# A two-helix minibinder on the surface of TsaE

The surface that the binder covers is made of short helical stretches and neighboring loops, with nonpolar side chains lying among acidic ones. It belongs to TsaE, a tRNA threonylcarbamoyladenosine biosynthesis protein from Muribaculaceae.

Target sequence: MNISISNIEDLPRAAAEFVAAMGDNRHFAFHAPMGAGKTTFISALCAALGSEDEASSPTFSIVNEYAVAPDAVAPGGSDKIYHFDFYRVETVEELLDMGLDDYWDSGSVCLMEWPENALGFLPDDTVDVRIEVLPDDSRMLTV

The binder is a chain of 63 residues with two helices.

Starting design: NLKEKLKKRYESFVLMVKFIIEKYEKQGEGGNIKKLLKELLLVFIYYLREVRKIIKKDKEKQQ

The predicted pose of the binder on its target:
Amino acid sequence: MNISISNIEDLPRAAAEFVAAMGDNRHFAFHAPMGAGKTTFISALCAALGSEDEASSPTFSIVNEYAVAPDAVAPGGSDKIYHFDFYRVETVEELLDMGLDDYWDSGSVCLMEWPENALGFLPDDTVDVRIEVLPDDSRMLTV
Amino acid sequence: NLKEKLKKRYESFVLMVKFIIEKYEKQGEGGNIKKLLKELLLVFIYYLREVRKIIKKDKEKQQ
Repeated sequence: MNISISNIEDLPRAAAEFVAAMGDNRHFAFHAPMGAGKTTFISALCAALGSEDEASSPTFSIVNEYAVAPDAVAPGGSDKIYHFDFYRVETVEELLDMGLDDYWDSGSVCLMEWPENALGFLPDDTVDVRIEVLPDDSRMLTV
Repeated sequence: NLKEKLKKRYESFVLMVKFIIEKYEKQGEGGNIKKLLKELLLVFIYYLREVRKIIKKDKEKQQ
């Protein structure tokens, strides 16, 4: 499945398309080069999921928690979104100390930047999302 | 099924081992063998714990 993003104003439409296609999947690993717009898309995605928090890459904590507005939580759904950034991870001990299984088993949407630094620690049902910068400076998400 | 979950966990373990070894090799002669062995041991222990969890959860479904 491919989702095009023409420009920054197209992000809400692209995020809505992503949400409509999620199905039962909750764990998403975003593969993209620096500057491709991972965090910007993740912010739009959090808004589409009903969060009023502004998403930013978790520079110090490796993980941010965002609240889903009470009126946006689907029946049986989670009131939290977890946003990971593994860019600064240097050791397996750091990953082991985080208790990542608690996040994976929470039922909450987990959105992961720089999954390359945590390969092997991600849930078995992780969906890989690739962001490509096209020659016309638009983006293509491949799922 | 149980076999597919165990296979996926093993493949993840292999990826972690490759990542650790590649990191060590990039350090060349300056690499710290004790640190390499420690990280490999930690990843193996983690793998064994995850395998036990998968097997335990499968047994609970059968009860």

All structures here are computed, and every verdict on binding comes from a prediction, with nothing measured. Each trial applies one or more edits to the reference, the best design so far. Target residues discussed here are numbered 89 or higher, so lower numbers always belong to the binder.

## The faces of the two binder helices

The starting design is the first reference. The calculation cannot place it reliably on the target, so its residues have no assignable contacts.

Trial 1 changes Leu42 to Thr in helix 2, and the result is a predicted loss. The placement stays uncertain. Threonine offers less nonpolar surface than leucine and suits a helix less well, and either could matter.

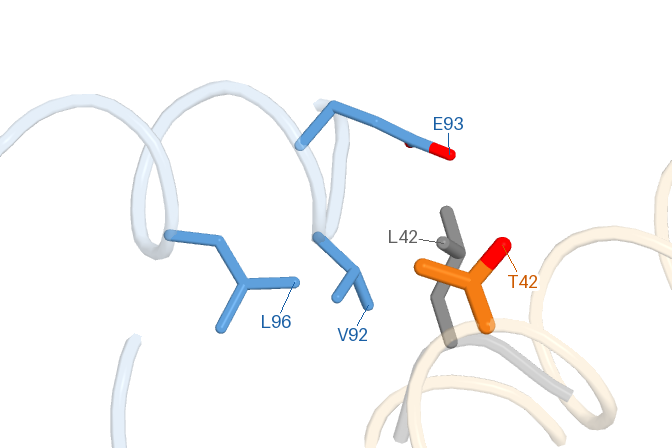
Leu42 to Thr, with the old side chain in gray, the new one in orange and target Val92, Glu93 and Leu96 in blue. These views use one predicted model apiece and draw its polar contacts as dashes; some don't hold up in repeat predictions, and the text doesn't count them.

Trial 2 adds a charge to helix 1 with Ser12 to Arg, and reverses two on helix 2 with Glu39 to Lys and Lys53 to Glu. The design scores below the reference, and no dependable pose shows which charge is responsible.

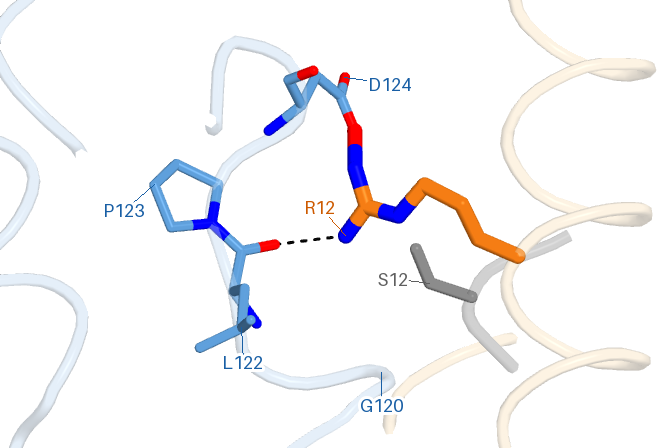
Ser12 to Arg, with target Gly120, Leu122, Pro123 and Asp124.

Trial 3 combines Lys5 to Tyr and Met16 to Pro in helix 1 with Leu42 to Arg. The set is predicted to be damaging, and its contacts are undefined. Proline lacks the amide hydrogen that a helix needs, which makes it a plausible cause, though it is not tested alone.

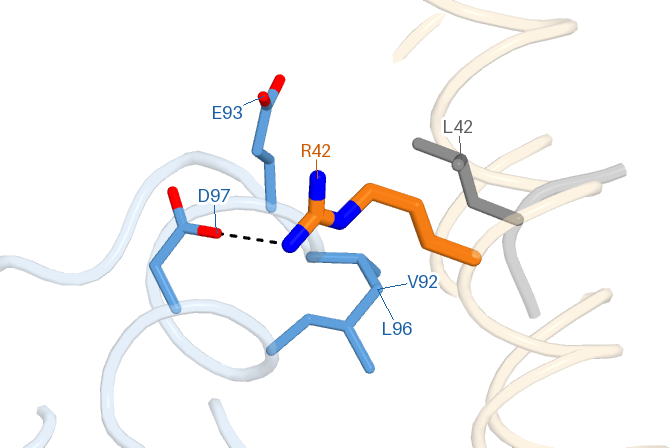
Leu42 to Arg, with target Val92, Glu93, Leu96 and Asp97.

In trial 4, Met16 to Ser shortens a nonpolar side chain, while Glu39 to Phe and Lys53 to Asn each remove a charge. The calculation disfavors the combination and gives no trustworthy structure to explain why.

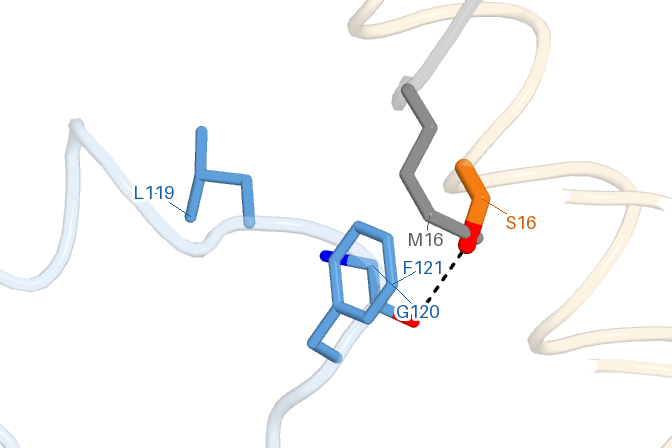
Met16 to Ser, with target Leu119, Gly120 and Phe121.

Trial 5 redistributes aromatic rings through Met16 to Tyr, Phe19 to Arg (also in helix 1) and Glu39 to Tyr. Together they are predicted to destabilize the complex. The binder still has no settled position, and the three effects cannot be separated.

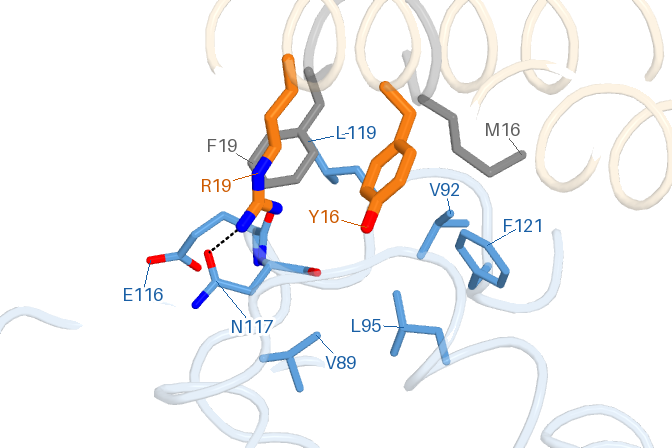
Met16 to Tyr and Phe19 to Arg, with target residues including Val92, Glu116, Asn117 and Phe121.

Trial 6 makes a single edit in helix 1, Arg9 to Tyr. It scores below the reference. Contacts remain unknown, but giving up a positive charge may be costly against a surface rich in acids.

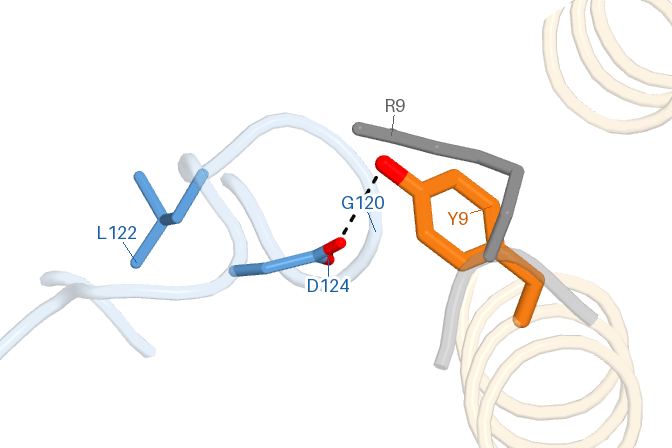
Arg9 to Tyr, with target Gly120, Leu122 and Asp124.

Trial 7, Glu39 to Ile, exchanges an acid for a branched hydrocarbon and brings a predicted loss. Glutamate may offer a useful polar group or better support for the helix, although the pose is too uncertain to tell.

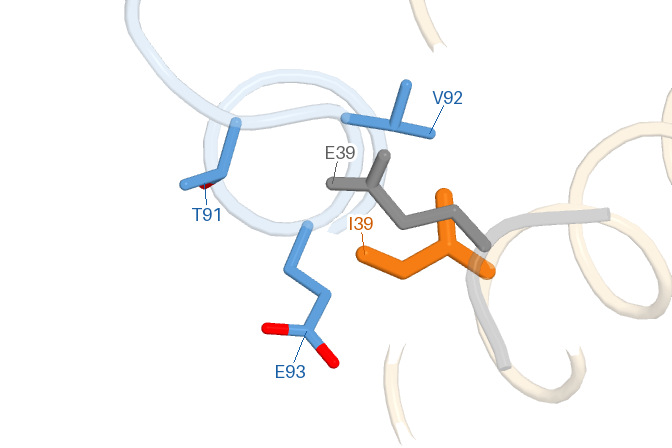
Glu39 to Ile, with target Thr91, Val92 and Glu93.

Trial 8 introduces smaller side chains with Arg9 to His, Glu39 to Thr and, further along helix 2, Tyr46 to Ile. This set is disfavored by the calculation. No firm contacts emerge, but the result agrees with the single edits at positions 9 and 39.

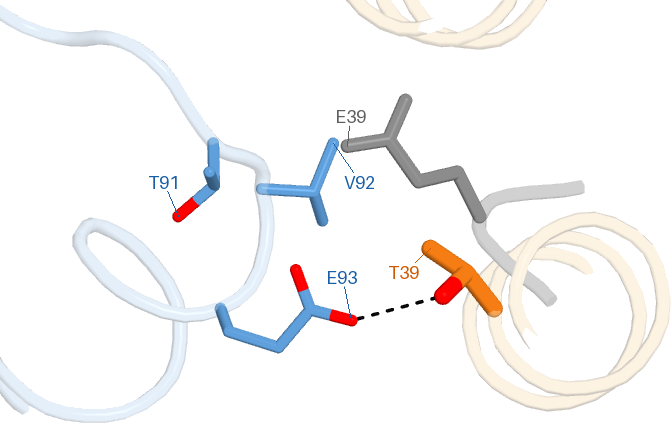
Glu39 to Thr, with target Thr91, Val92 and Glu93.

Trial 9 changes Lys38 to Tyr in helix 2. The edit is predicted to be tolerated, scoring about level with the reference, and is not kept. In a binder still lacking a clear pose, this side chain seems to matter little.

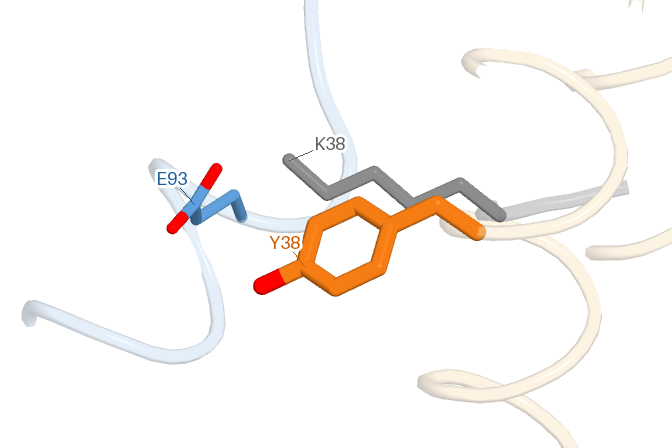
Lys38 to Tyr, with target Glu93.

Trial 10 alters three largely nonpolar residues: Met16 to Thr, Leu42 to Arg and Tyr46 to Met. The outcome is a predicted loss, again without a reliable placement. Reduced hydrophobic surface is one possible reason.

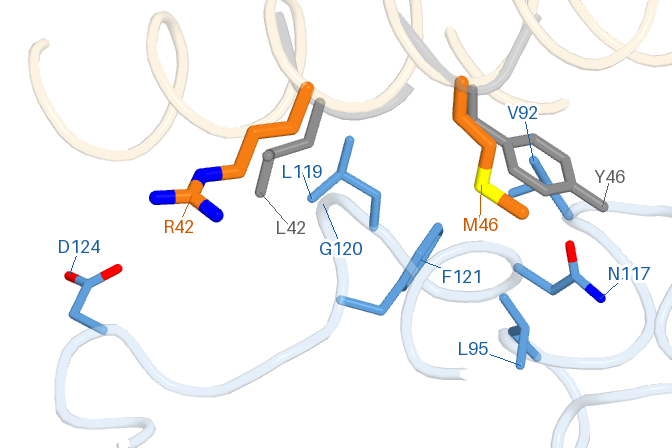
Tyr46 to Met and Leu42 to Arg, with the old binder laid onto the new pose and target residues including Val92, Leu95, Gly120 and Phe121.

Trial 11, Phe19 to Ser, replaces a large ring with a small polar group. The prediction is essentially unchanged, and the starting design remains the reference. Neither version docks convincingly, and the ring apparently contributes little here.

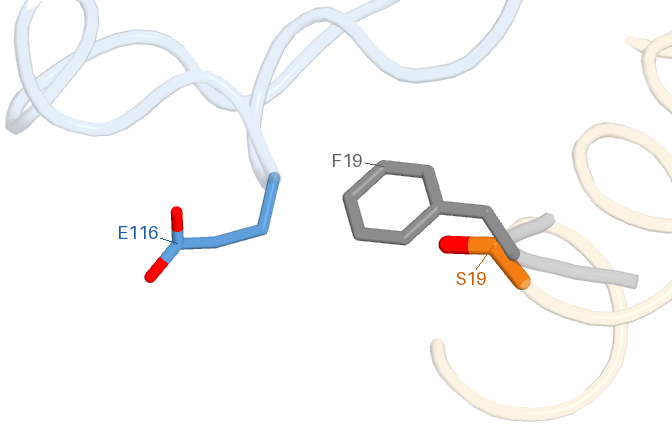
Phe19 to Ser, with target Glu116.

Trial 12 makes both helices more hydrophobic, with Lys8 to Leu in the first and Glu39 to Ala and Leu42 to Phe in the second. It scores below the reference and leaves the pose unresolved. Added hydrophobicity does not seem sufficient in itself.

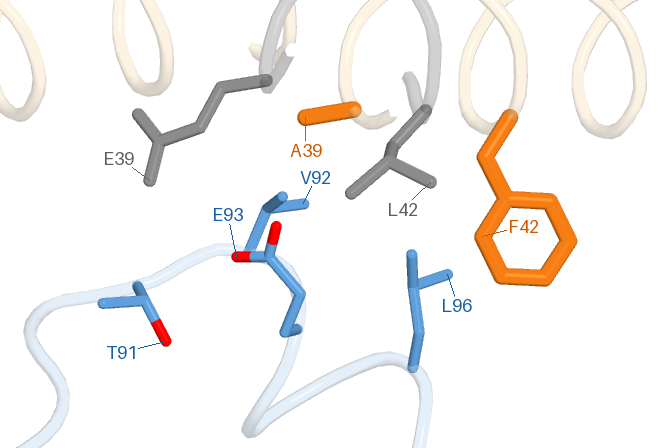
Leu42 to Phe and Glu39 to Ala, with target Thr91, Val92, Glu93 and Leu96.

## Helix 1 and the surface around target Gly120

Trial 13 changes Ser12 to Leu, at a position with no assignable contact in the reference. The edit is predicted to stabilize the complex and is carried forward. The binder now takes a defined pose, with Leu12 resting against target Gly120. Glycine has no side chain, so leucine can approach the backbone closely and probably covers surface that serine cannot. Its greater preference for a helix may also help.

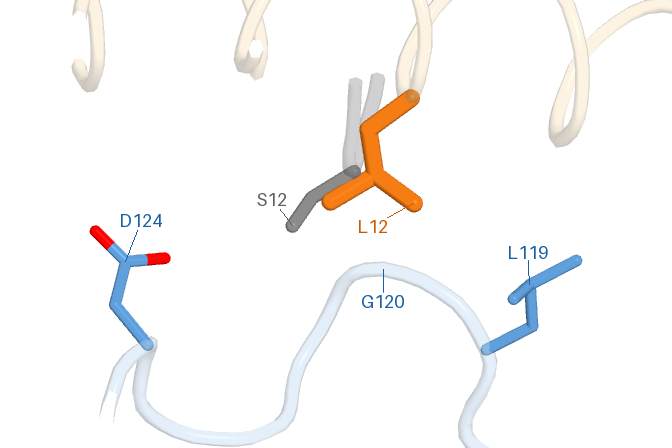
Ser12 to Leu, with target Leu119, Gly120 and Asp124.

Trial 14 combines Leu15 to Glu and Met16 to Phe in helix 1 with Leu42 to Phe. In the reference, Leu15 grazes target Leu119, Met16 lies against Leu119, Gly120 and Phe121, and Leu42 meets Glu93 and Leu96. The calculation favors the set, which becomes the new reference.

Phe16 keeps the partners of methionine and also reaches target Val92, Leu95, Asn117 and Ala118, bridging two helical stretches. Glu15 stays marginal, and Phe42 sits against Val92 and Leu96. Elsewhere, binder Lys8 gains contact with Asp124 and a salt bridge to Asp128, and Arg9 gains a hydrogen bond to the Leu122 backbone. In exchange, binder Glu39 leaves Thr91, and Tyr46 loses its contact with Leu96 and its hydrogen bond to the Gly120 backbone. The broad packing of Phe16 is an attractive explanation, but this trial does not isolate it.

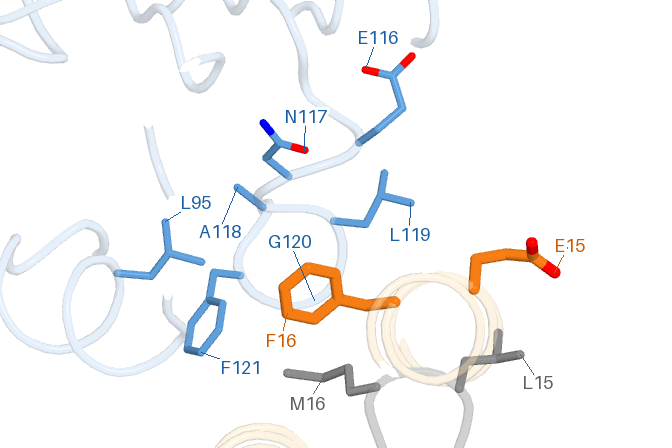
Met16 to Phe and Leu15 to Glu, with target Leu95 and the stretch from Glu116 to Phe121.

Trial 15 changes Phe16 to Thr, replacing the ring that spans target Val92, Leu95 and Asn117 through Phe121. The predicted loss is large, and phenylalanine stays. With threonine the binder no longer has a reliable pose, which suggests that a small polar side chain cannot fill this site and that the ring anchors the interface.

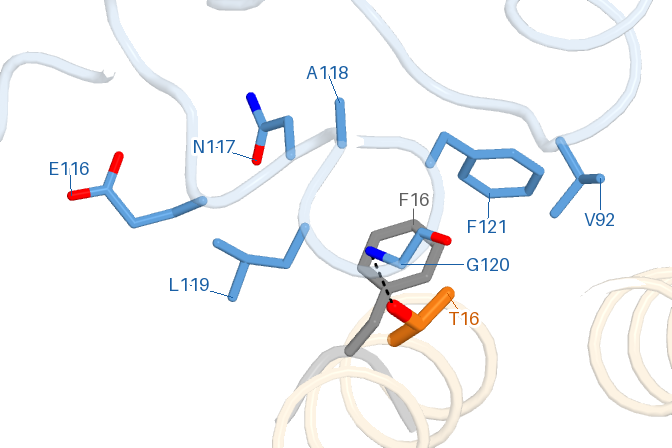
Phe16 to Thr, with target Val92 and the stretch from Glu116 to Phe121.

## The polar rim

Trial 16 changes Glu50 to Gln in helix 2, where the glutamate lies close to target Asp101 and Asp124. The edit is predicted to be advantageous and joins the reference. Gln50 only brushes Asp101, while binder Tyr46 gains contact with that aspartate. Because glutamine keeps nearly the same shape without the charge, the likely benefit is relief of repulsion between acids.

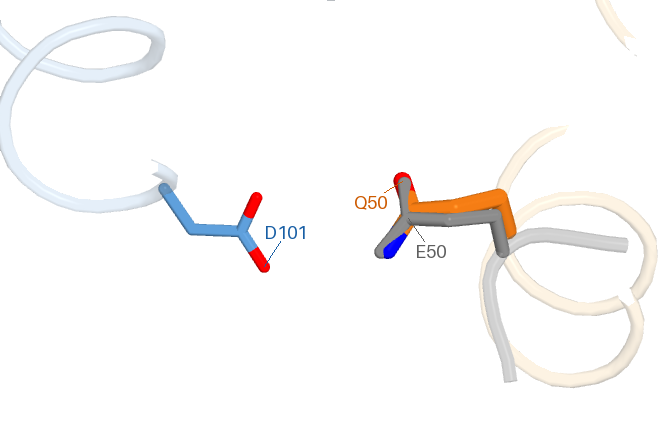
Glu50 to Gln, with target Asp101.

Trial 17 brings together Glu15 to Gly, Phe19 to His and Lys38 to Arg. Beforehand, Glu15 and Lys38 make only glancing contact with target Leu119 and Glu93, respectively, and Phe19 leans on Asn117. The design scores above the reference, and all three edits are kept.

His19 contacts both Glu116 and Asn117 and forms a hydrogen bond to the latter. Gly15 remains at the fringe of Leu119, and Arg38 has no persistent target partner. A polar ring plausibly suits this rim, but removing another negative charge near an acidic surface could also contribute.

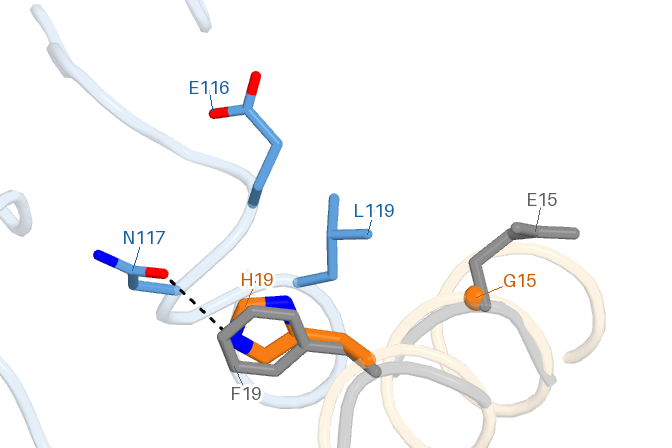
Phe19 to His and Glu15 to Gly, with target Glu116, Asn117 and Leu119.

## The aromatic side chains

Trial 18 makes the edits Phe16 to Tyr, Phe42 to Leu and Tyr46 to Met. In the reference, Phe16 bridges the two helical stretches of the target, Phe42 touches Leu96, and Tyr46 lies against Asp101, Gly120 and Phe121, with a hydrogen bond to Asp101. The combination is predicted to be tolerated, with no clear gain or loss, so the reference stands.

Tyr16 retains much of the ring's packing but gives up Leu95 and Asn117. Leu42 reaches Val92, Glu93 and Leu96. Met46 keeps Gly120 and Phe121 but loses Asp101, while binder Gln50 gains a hydrogen bond to the Gly120 backbone. These changes may offset one another, since all three edited positions remain bulky and largely nonpolar.

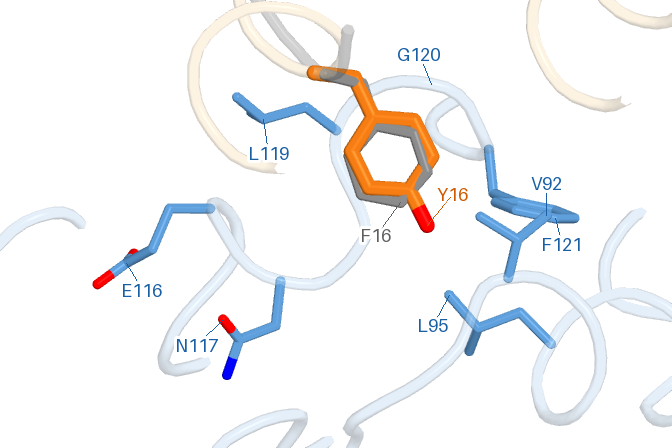
Phe16 to Tyr, with target residues including Val92, Leu95, Asn117 and Phe121.

## The interface as a whole

The best design overall is that of trial 17, which scores far above the start and has a confidently predicted interface. Its net edits are Ser12 to Leu, Leu15 to Gly, Met16 to Phe, Phe19 to His, Lys38 to Arg, Leu42 to Phe and Glu50 to Gln.

Final design: NLKEKLKKRYELFVGFVKHIIEKYEKQGEGGNIKKLLRELLFVFIYYLRQVRKIIKKDKEKQQ

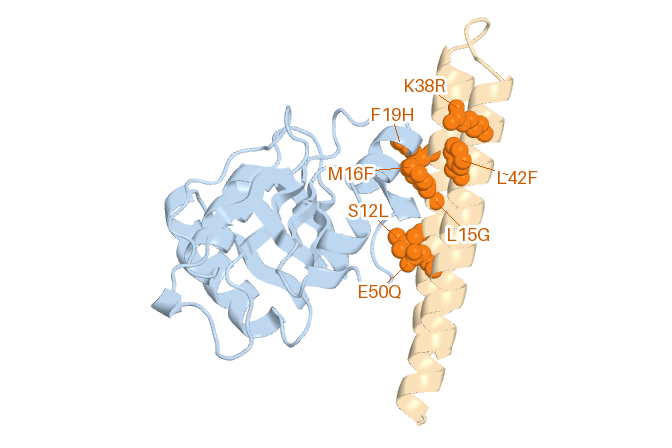
The whole final complex, with the target in pale blue, the binder in pale orange and side chains that differ from the start as orange spheres.

The predictions favor a nonpolar center on helix 1, with leucine at position 12, now against target Leu119 and Leu122, and an aromatic ring at 16. Phenylalanine serves there, and tyrosine is tolerated in one combination. Helix 2 extends the packing with Phe42 on target Leu96, Val43 on Val92 and Tyr46 on Gly120 and Phe121. Leucine at 42 and methionine at 46 are accepted alongside Tyr16.

Around this center, the modelled interface favors basic and hydrogen-bonding side chains. Binder Lys8 pairs with target Asp128, and Lys53 with Asp101. His19 forms a hydrogen bond to Asn117, and Tyr46 to Asp101. The target backbone supplies further partners: Thr126 for Lys8, Gly120 and Leu122 for Arg9, Glu90 for Lys23, and Val92 for Glu39. Positions 15 and 38 make little contact and appear more permissive.

The predictions argue against a small polar residue at 16, threonine at 42, and an acid at 50 beside the target's aspartates. They also favor leaving Arg9 and Glu39 in place, since every design that replaces either scores lower, although those comparisons all come from binders without a reliable pose.